# A nanobody against a Hymenobacter SUKH-3 domain protein

The target, a SUKH-3 domain-containing protein from Hymenobacter: MQEIPNSALGCRFSPLTEDCLRKAGWHAGRKVLTLKYRAYLSFYERYSWFPEVAAFLGEFGDLTIKFKQDEGGSDTLNTHACDASAGVDVSWIQEDYARRIGHSQFCVIGTAFSNHLLLFMDGAGRVYGGFDDYLCYIAEDGTKAIERICTNQPVQEIS

The starting binder, a nanobody of 118 residues: QVQLVQSGGGLVQAGGSLRLSCAASVRLSSVLHMGWYRQAPGKQRELVADINRNGRPYYADSGKGRFTISRDNAKNTVYLQMNRLKPEDTAVYYCHALVHYGSLQLAWGQGTQVTVSS

Modelled complex:
């Protein structure tokens, strides 16, 4: 008789978040080609390219993830990173956000809240959100960022 | 709990003007940006205009030059002045706001019909 440890059951996400992901087309083991992301984000848009971004977009890229908000109703977490990058001024990230975070090594990974909040990741895999002068820290990695957004967890504004 | 209460809208002849209002239940200093989407029958909801917490506006091409968005912090209200209206502007207009209040929340108003007759 084989016993499976809890950690081997893939408990990266709460049941609520996993449901949102599966409805968006995600499954455990999902892989998409990341060459298009690297070509557009790194070569054309001039973002830094990291293994952490590649791993994140390789599993979660090109999803529109619907989640419920605390007040009822729903919203989206969008990982179409190339579309997200096309809609922003890179200089915000390279200048204002970089100064406030304390380094300049970032890549866009998507948007949240009907595309109103830009999501971007640094070389350590930390995820931030930004819109104009608003900047926040969301999570220490992409998996936790998805969980925290989909379950409406608090975020920390960065001055 | 952020609530957005819309007013304005209605029926107007082409070339006319309307002003939409959206009052927030929280101070606008907590609102990162606020504005309007619109949705015509059989079409996708599209952004029309928004204004951020610093007063910087954005206008989609469909209304640029005809629409003006503004905010009144004392009344916790954002306004969309729509001039030189066209039948193509006929839609339900939905106010929206991105708010940081512990967590992030995108709030929506109830919608208001704008109908522009030729």
């Amino acid at each position: 008789m084989q016993e499976i440890p809890n950690s081997a059951l893939g408990c990266r996400f709460s049941p609520l978040t996993e449901d949102c992901l599966r409805k968006a087309g995600w499954h455990a083991g999902r892989k998409v080609l990341t060459l298009k992301y690297r070509a557009y984000l790194s070569f054309y848009e001039r973002y830094s390219w990291f293994p952490e971004v590649a791993a994140f977009l390789g599993e979660f890229g090109d999803l529109t993830i619907k989640f419920k908000q605390d007040e009822g109703g729903s919203d989206t977490l969008n990982t179409h990173a190339c579309d997200a990058s096309a809609g922003v001024d890179v200089s915000w990230i390279q200048e204002d956000y970089a100064r406030r975070i304390g380094h300049s090594q970032f890549c866009v990974i998507g948007t949240a809240f009907s595309n109103h909040l830009l999501l971007f990741m640094d070389g350590a895999g930390r995820v931030y959100g930004g819109f104009d002068d608003y900047l926040c820290y969301i999570a220490e990695d992409g998996t936790k960022a998805i969980e925290r957004i989909c379950t409406n967890q608090p975020v920390q504004e960065i001055s | 709990q952020v609530q957005l209460v819309q007013s304005g809208g209605g029926l107007v002849q082409a070339g006319g003007s309307l002003r939409l209002s959206c009052a927030a239940s929280v101070r606008l200093s907590s609102v990162l940006h606020m504005g309007w989407y619109r949705q015509a029958p059989g079409k996708q909801r599209e952004l029309v205009a928004d204004i951020n917490r610093n007063g910087r506006p954005y206008y989609a091409d469909s209304g640029k030059g005809r629409f003006t968005i503004s905010r009144d912090n004392a009344k916790n209200t954002v306004y969309l002045q729509m001039n030189r209206l066209k039948p193509e502007d006929t839609a339900v207009y939905y106010c929206h706001a991105l708010v940081h209040y512990g967590s992030l929340q995108l709030a929506w108003g109830q919608g208001t019909q704008v109908t522009v007759s030729s």

The site combined the target's strand residues, including H116, F131 and Y134, with loops bearing F113, V155 and the acidic D132, D133 and E157. The binder's CDR1 lay against the aromatic rings, CDR2 faced the acids, and CDR3 reached from V155 across F113 to Q69. Numbering is sequential along each chain and follows no antibody scheme.

All structures and outcomes were computed, and none was measured by experiment. Each design was compared with its parent, the best design up to that point.

## H100Q

In CDR3, H100 hydrogen-bonded to the target's Y134 and V155 backbone, and packed against Y134, V155 and E157. With H100Q, the binder was predicted to bind more avidly, and this design became the parent.

Glutamine kept the hydrogen bonds but packed only on Y134. Nearby, the binder's S103 gained contact with the target's N152, and L104 with L117. A flexible amide may have supplied the same bonds while letting the loop settle.

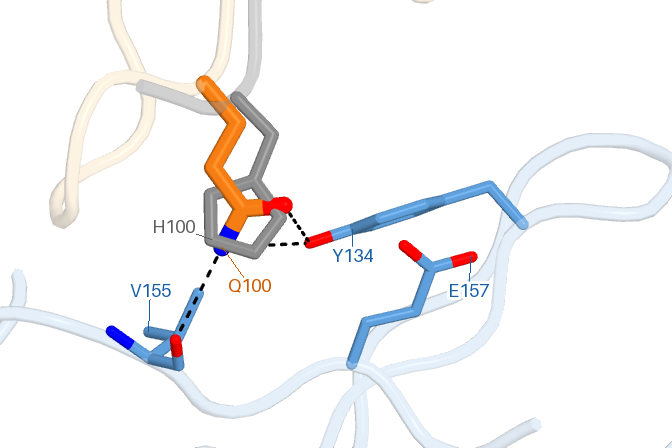
H100Q beside the target's Y134, V155 and E157, with the old side chain gray, the new one orange and target residues blue. Each close-up shows one of several predicted models, with close polar atoms joined by dashes; the text follows the consensus of the predictions, so the two can differ.

## S103P

S103, in CDR3, rested on the target's N152. Predicted binding strength for the S103P variant was far lower than for the parent.

Proline still touched N152, but the backbone hydrogen bond between the binder's G102 and the target's V155 disappeared. Proline restricts backbone geometry and, in this parent, probably pulled its neighbor out of line.

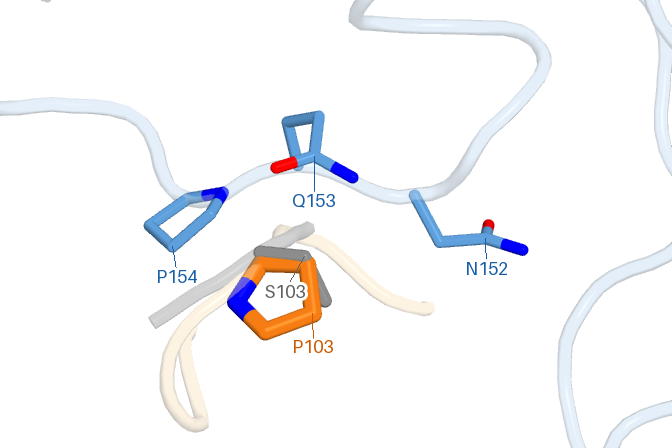
S103P with the target's N152, Q153 and P154.

## L104N

The CDR3 residue L104 packed among the target's F113, L117, Y134 and V155. With L104N, computed affinity fell sharply.

No reliable binding pose emerged. Asparagine is close to leucine in size, but its amide would likely have shed water without finding good partners in this hydrophobic pocket.

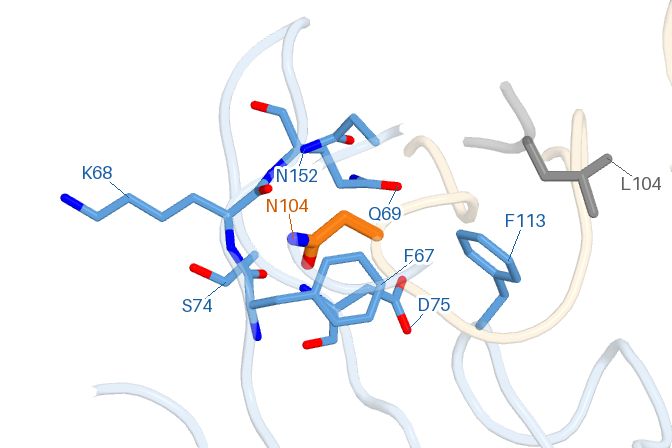
L104N laid onto the parent's pose, with target residues including Q69, D75, F113 and N152.

## N52I

In CDR2, N52 hydrogen-bonded to the target's D132. The N52I design was predicted to bind more loosely than the parent.

Isoleucine packed against F131 and D132, and the binder's N54 took up a hydrogen bond to D132. Farther off, CDR3 lost contact with the target's L117 and E71. The exchange suggested that a polar donor suited this aspartate better than added hydrocarbon.

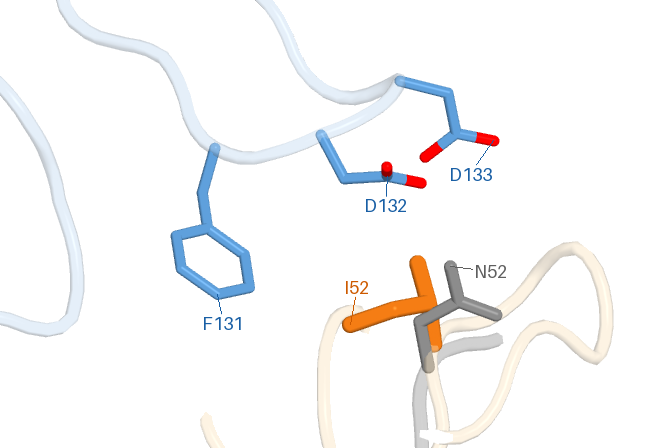
N52I with the target's F131, D132 and D133.

## S103G

S103G removed the serine side chain that touched the target's N152. The binder was expected to bind much less avidly.

The complex could not be modelled with confidence. Following G102, another glycine may have left the loop too mobile, so this position probably mattered for backbone shape as well as contact.

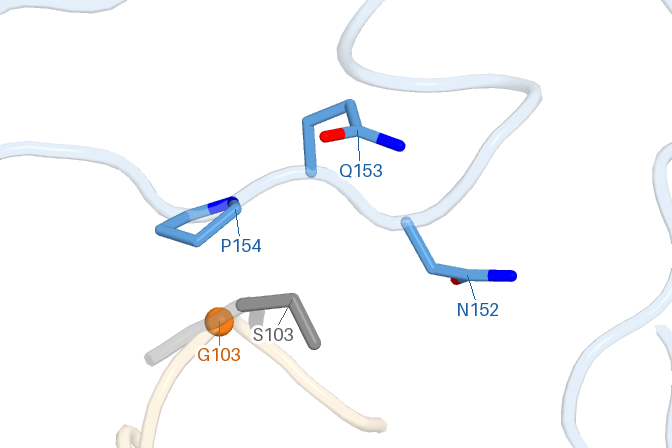
S103G near the target's N152, Q153 and P154.

## H33K and S103P

In the parent, H33 of CDR1 packed on the target's H116 and F131, while S103 touched N152. Predicted binding strength for the H33K and S103P variant was far higher, and both mutations were carried forward.

K33 kept the packing and hydrogen-bonded to H116, as suits a long hydrocarbon stem with a donor at its tip. P103 touched the target's N152 and P154, the G102 backbone bond survived, and the binder's L32 and L98 gained contact with F131.

Proline alone had fared badly in the same parent, so lysine made the difference between the proline designs, perhaps by seating the binder where a rigid loop could fit. H33K was not tested alone, leaving open whether proline added anything.

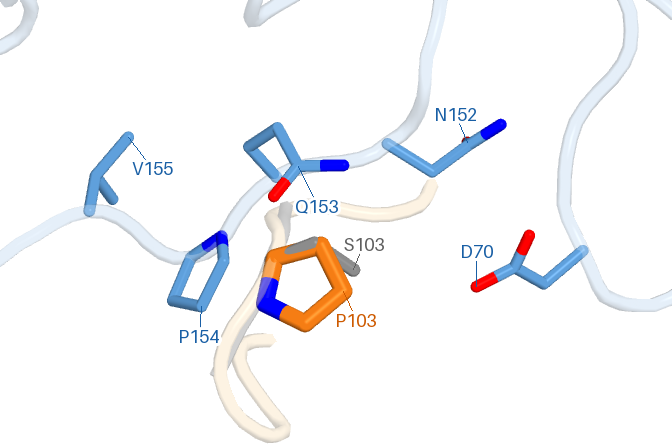
The S103P mutation of this design, with target residues including N152, P154 and V155.

## Y101N

Y101, in CDR3, had no lasting contact with the target. With Y101N, modelled affinity rose, and this design became the parent.

Asparagine made no stable contact either, so the interface did not explain the gain. An effect on loop conformation was one possibility.

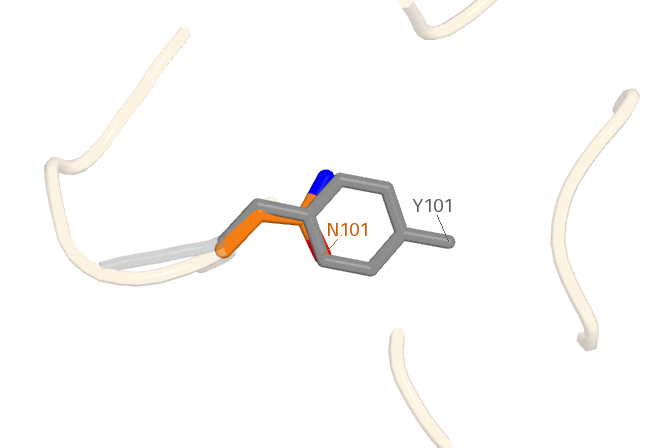
Y101N, with no target residue close enough to be drawn.

## L98I and Q100T

In CDR3, L98 packed on the target's F113 and F131, and Q100 hydrogen-bonded to Y134 and the V155 backbone. With L98I and Q100T together, the design was predicted to bind far more loosely.

I98 touched F131 and H116 but not F113. T100 only grazed Y134 and made neither hydrogen bond. The G102 backbone bond also went, as did the packing of the binder's K33 and H96 on H116. Threonine was probably too short, and both new residues branch near the backbone, which may have distorted the loop. Neither could be blamed alone.

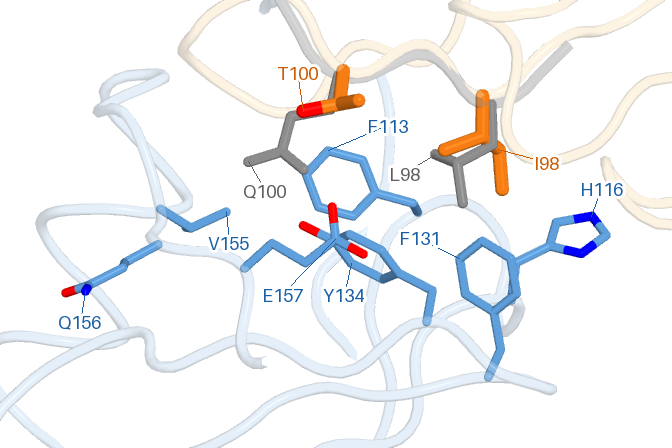
L98I and Q100T with target residues including F113, H116, F131, Y134 and V155.

## L32V

L32, in CDR1, lay against the target's F131 and Y134. With L32V, the binder was expected to bind much less avidly.

Valine reached only Y134. Although Q100 gained packing on the target's V155, the binder's L98 lost F131, R53 lost its salt bridge to D133, and Q105 lost E71. Leucine's extra length apparently spanned the rings and helped position the other loops.

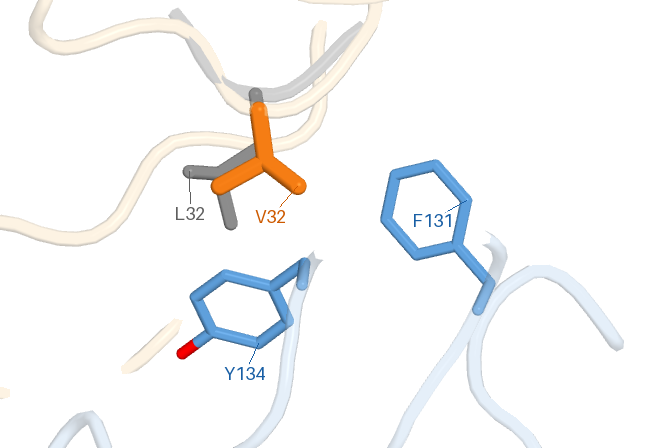
L32V with the target's F131 and Y134.

## L106F

The CDR3 residue L106 packed on the target's D75, F113 and H116, and its backbone hydrogen-bonded to Q69. Computed binding strength for the L106F variant was about level with the parent, which was retained.

Phenylalanine kept these contacts and added the target's S114, while the binder's Q105 left E71. There seemed to be room for a ring here, but little reward.

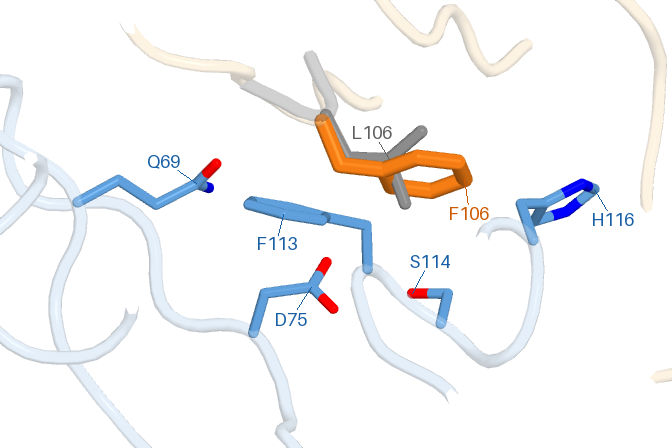
L106F with the target's Q69, D75, F113, S114 and H116.

## K33G and G102I

K33 hydrogen-bonded to the target's H116 and packed on H116 and F131, while G102 paired its backbone with that of V155. With K33G and G102I, predicted affinity fell steeply.

No dependable pose was found. Glycine removed the side chain that met H116, and isoleucine may have denied CDR3 a backbone shape open to glycine. Either or both could have been responsible.

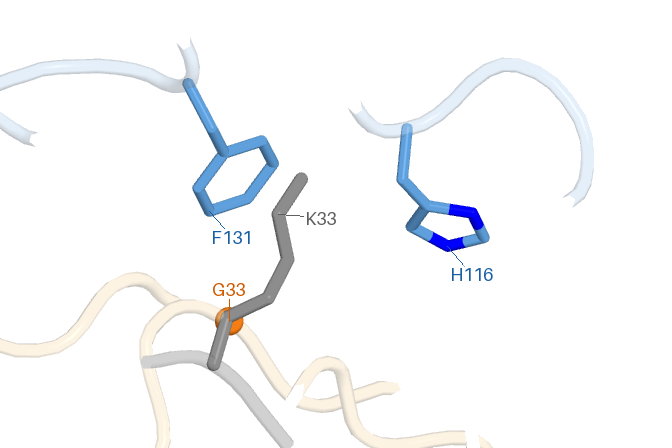
The K33G mutation of this design, with the target's H116 and F131.

## R53Q

In CDR2, R53 formed salt bridges with the target's D133 and E157. The R53Q design was predicted to bind far more loosely.

Glutamine held no persistent contact. The binder's L104 also lost the target's Y134, while framework residue Y37 gained a hydrogen bond to the S114 backbone. A shorter, neutral side chain presumably lacked the reach and charge to link the acids.

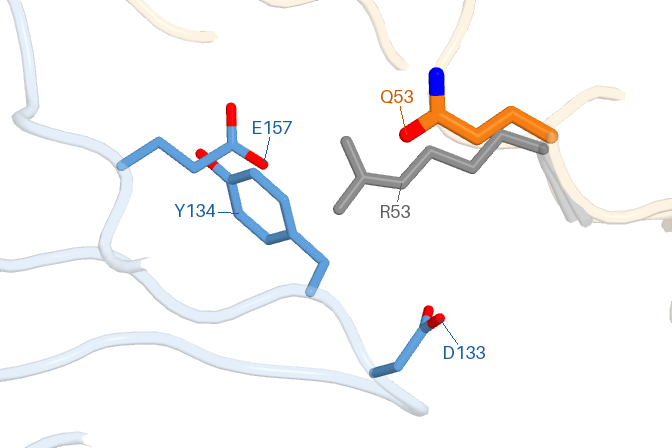
R53Q with the target's D133, Y134 and E157.

## L98K

L98 sat against the target's F113 and F131. With L98K, the binder was expected to bind much less avidly.

Its placement on the target became uncertain. Lysine probably brought a charge into a sheltered aromatic patch, close to the binder's own K33, with no acid to balance it.

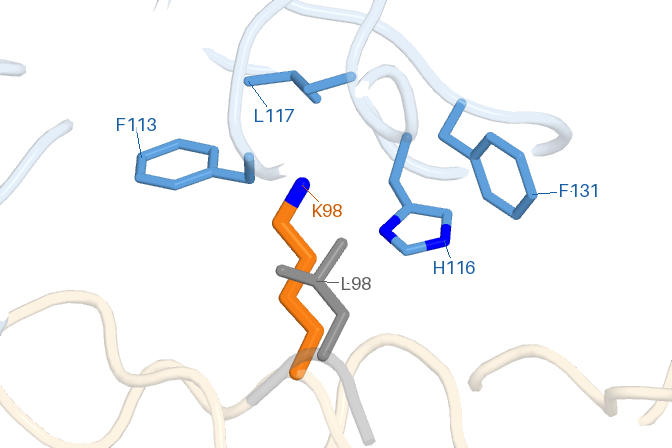
L98K with the target's F113, H116, L117 and F131.

## L104F

L104 occupied the pocket lined by the target's F113, L117, Y134 and V155. Modelled binding strength for the L104F variant was far lower than for the parent.

The ring kept these contacts and reached the target's C136. However, the binder's L106 lost its bond to Q69 and its packing on F113, and Q105 lost E71. The added bulk seemed to displace the following stretch of CDR3. Taken with L104N, this suggested a pocket selective for both size and hydrophobicity.

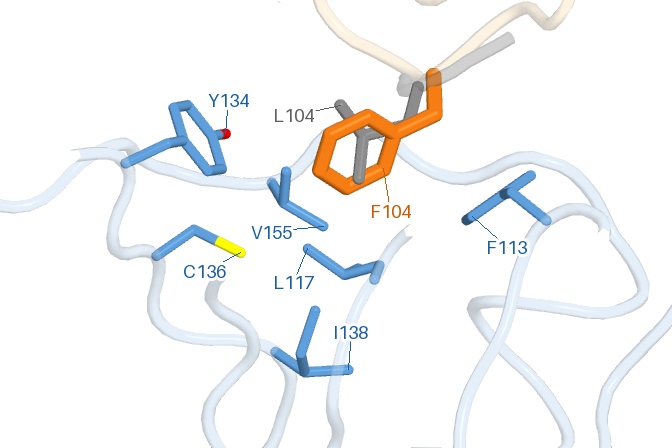
L104F with the target's F113, L117, Y134, C136, I138 and V155.

## Q100H

Q100 packed on the target's Y134 and hydrogen-bonded to it and to the V155 backbone. With Q100H, which restored the starting residue, predicted affinity fell.

Histidine made the same hydrogen bonds and regained packing on V155 and E157, while the binder's Q105 lost E71. Glutamine was thus preferred in both backgrounds despite touching less of the target, possibly because the rigid ring fitted the loop less comfortably.

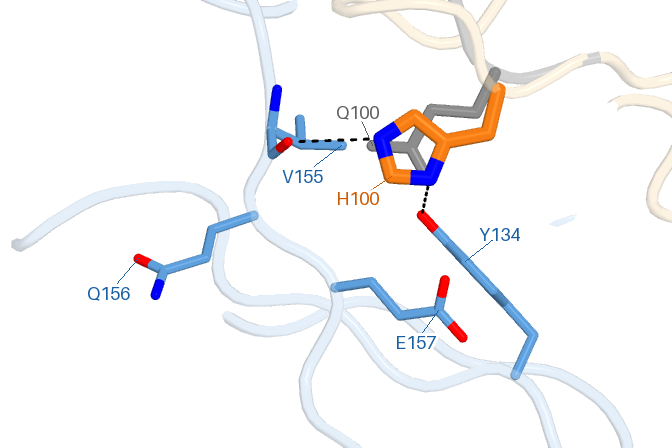
Q100H with the target's Y134, V155, Q156 and E157.

## R53W and Q100M

R53 bridged the target's D133 and E157, and Q100 bonded to Y134 and the V155 backbone. With R53W and Q100M, the design was predicted to bind far more loosely.

The model gave no trustworthy pose. Tryptophan cannot form salt bridges, and methionine lacks glutamine's amide. Both losses probably mattered, though their shares could not be separated.

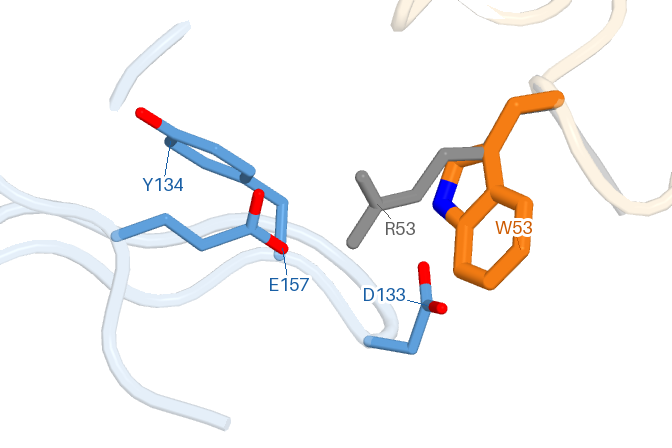
The R53W mutation of this design laid onto the parent's pose, with the target's D133, Y134 and E157.

## What the target wants from a binder

The best design carried H33K, H100Q, Y101N and S103P. It had a confidently modelled interface and was predicted to bind far more strongly than the starting nanobody.

Its sequence: QVQLVQSGGGLVQAGGSLRLSCAASVRLSSVLKMGWYRQAPGKQRELVADINRNGRPYYADSGKGRFTISRDNAKNTVYLQMNRLKPEDTAVYYCHALVQNGPLQLAWGQGTQVTVSS

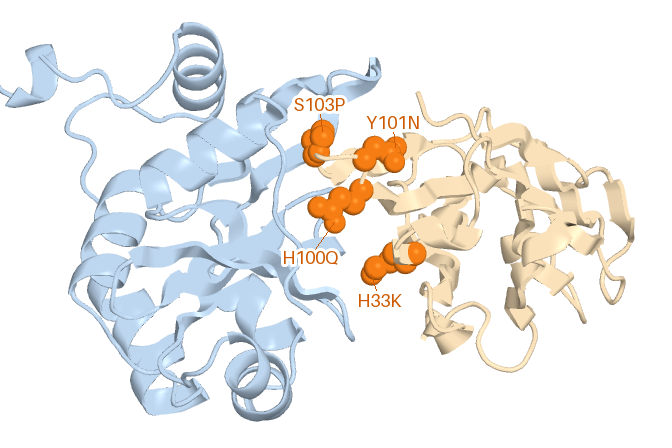
The final complex, with the target pale blue, the binder pale orange and the mutated side chains as orange spheres.

The predictions favored leucine at binder positions 32, 98 and 104, covering the target's hydrophobic surface around F113, L117, F131, Y134 and V155. Shortening 32, charging 98, or making 104 polar or larger was costly. Position 106 accepted leucine or phenylalanine.

Around this core, they favored polar side chains with specific partners: lysine at 33 for the target's H116, glutamine at 100 for Y134 and the V155 backbone, asparagine at 52 for D132, and arginine at 53 for D133 and E157. The binder's N54 and R56 also engaged these acidic loops but were not varied.

Within CDR3, the better designs preserved the backbone bonds from G102 to the target's V155 and from L106 to Q69. Asparagine was preferred to tyrosine at 101, and proline at 103 fared well only alongside K33. The predictions argued against glycine at 103, against removing the charge at 53, and against extra packing that cost an existing hydrogen bond.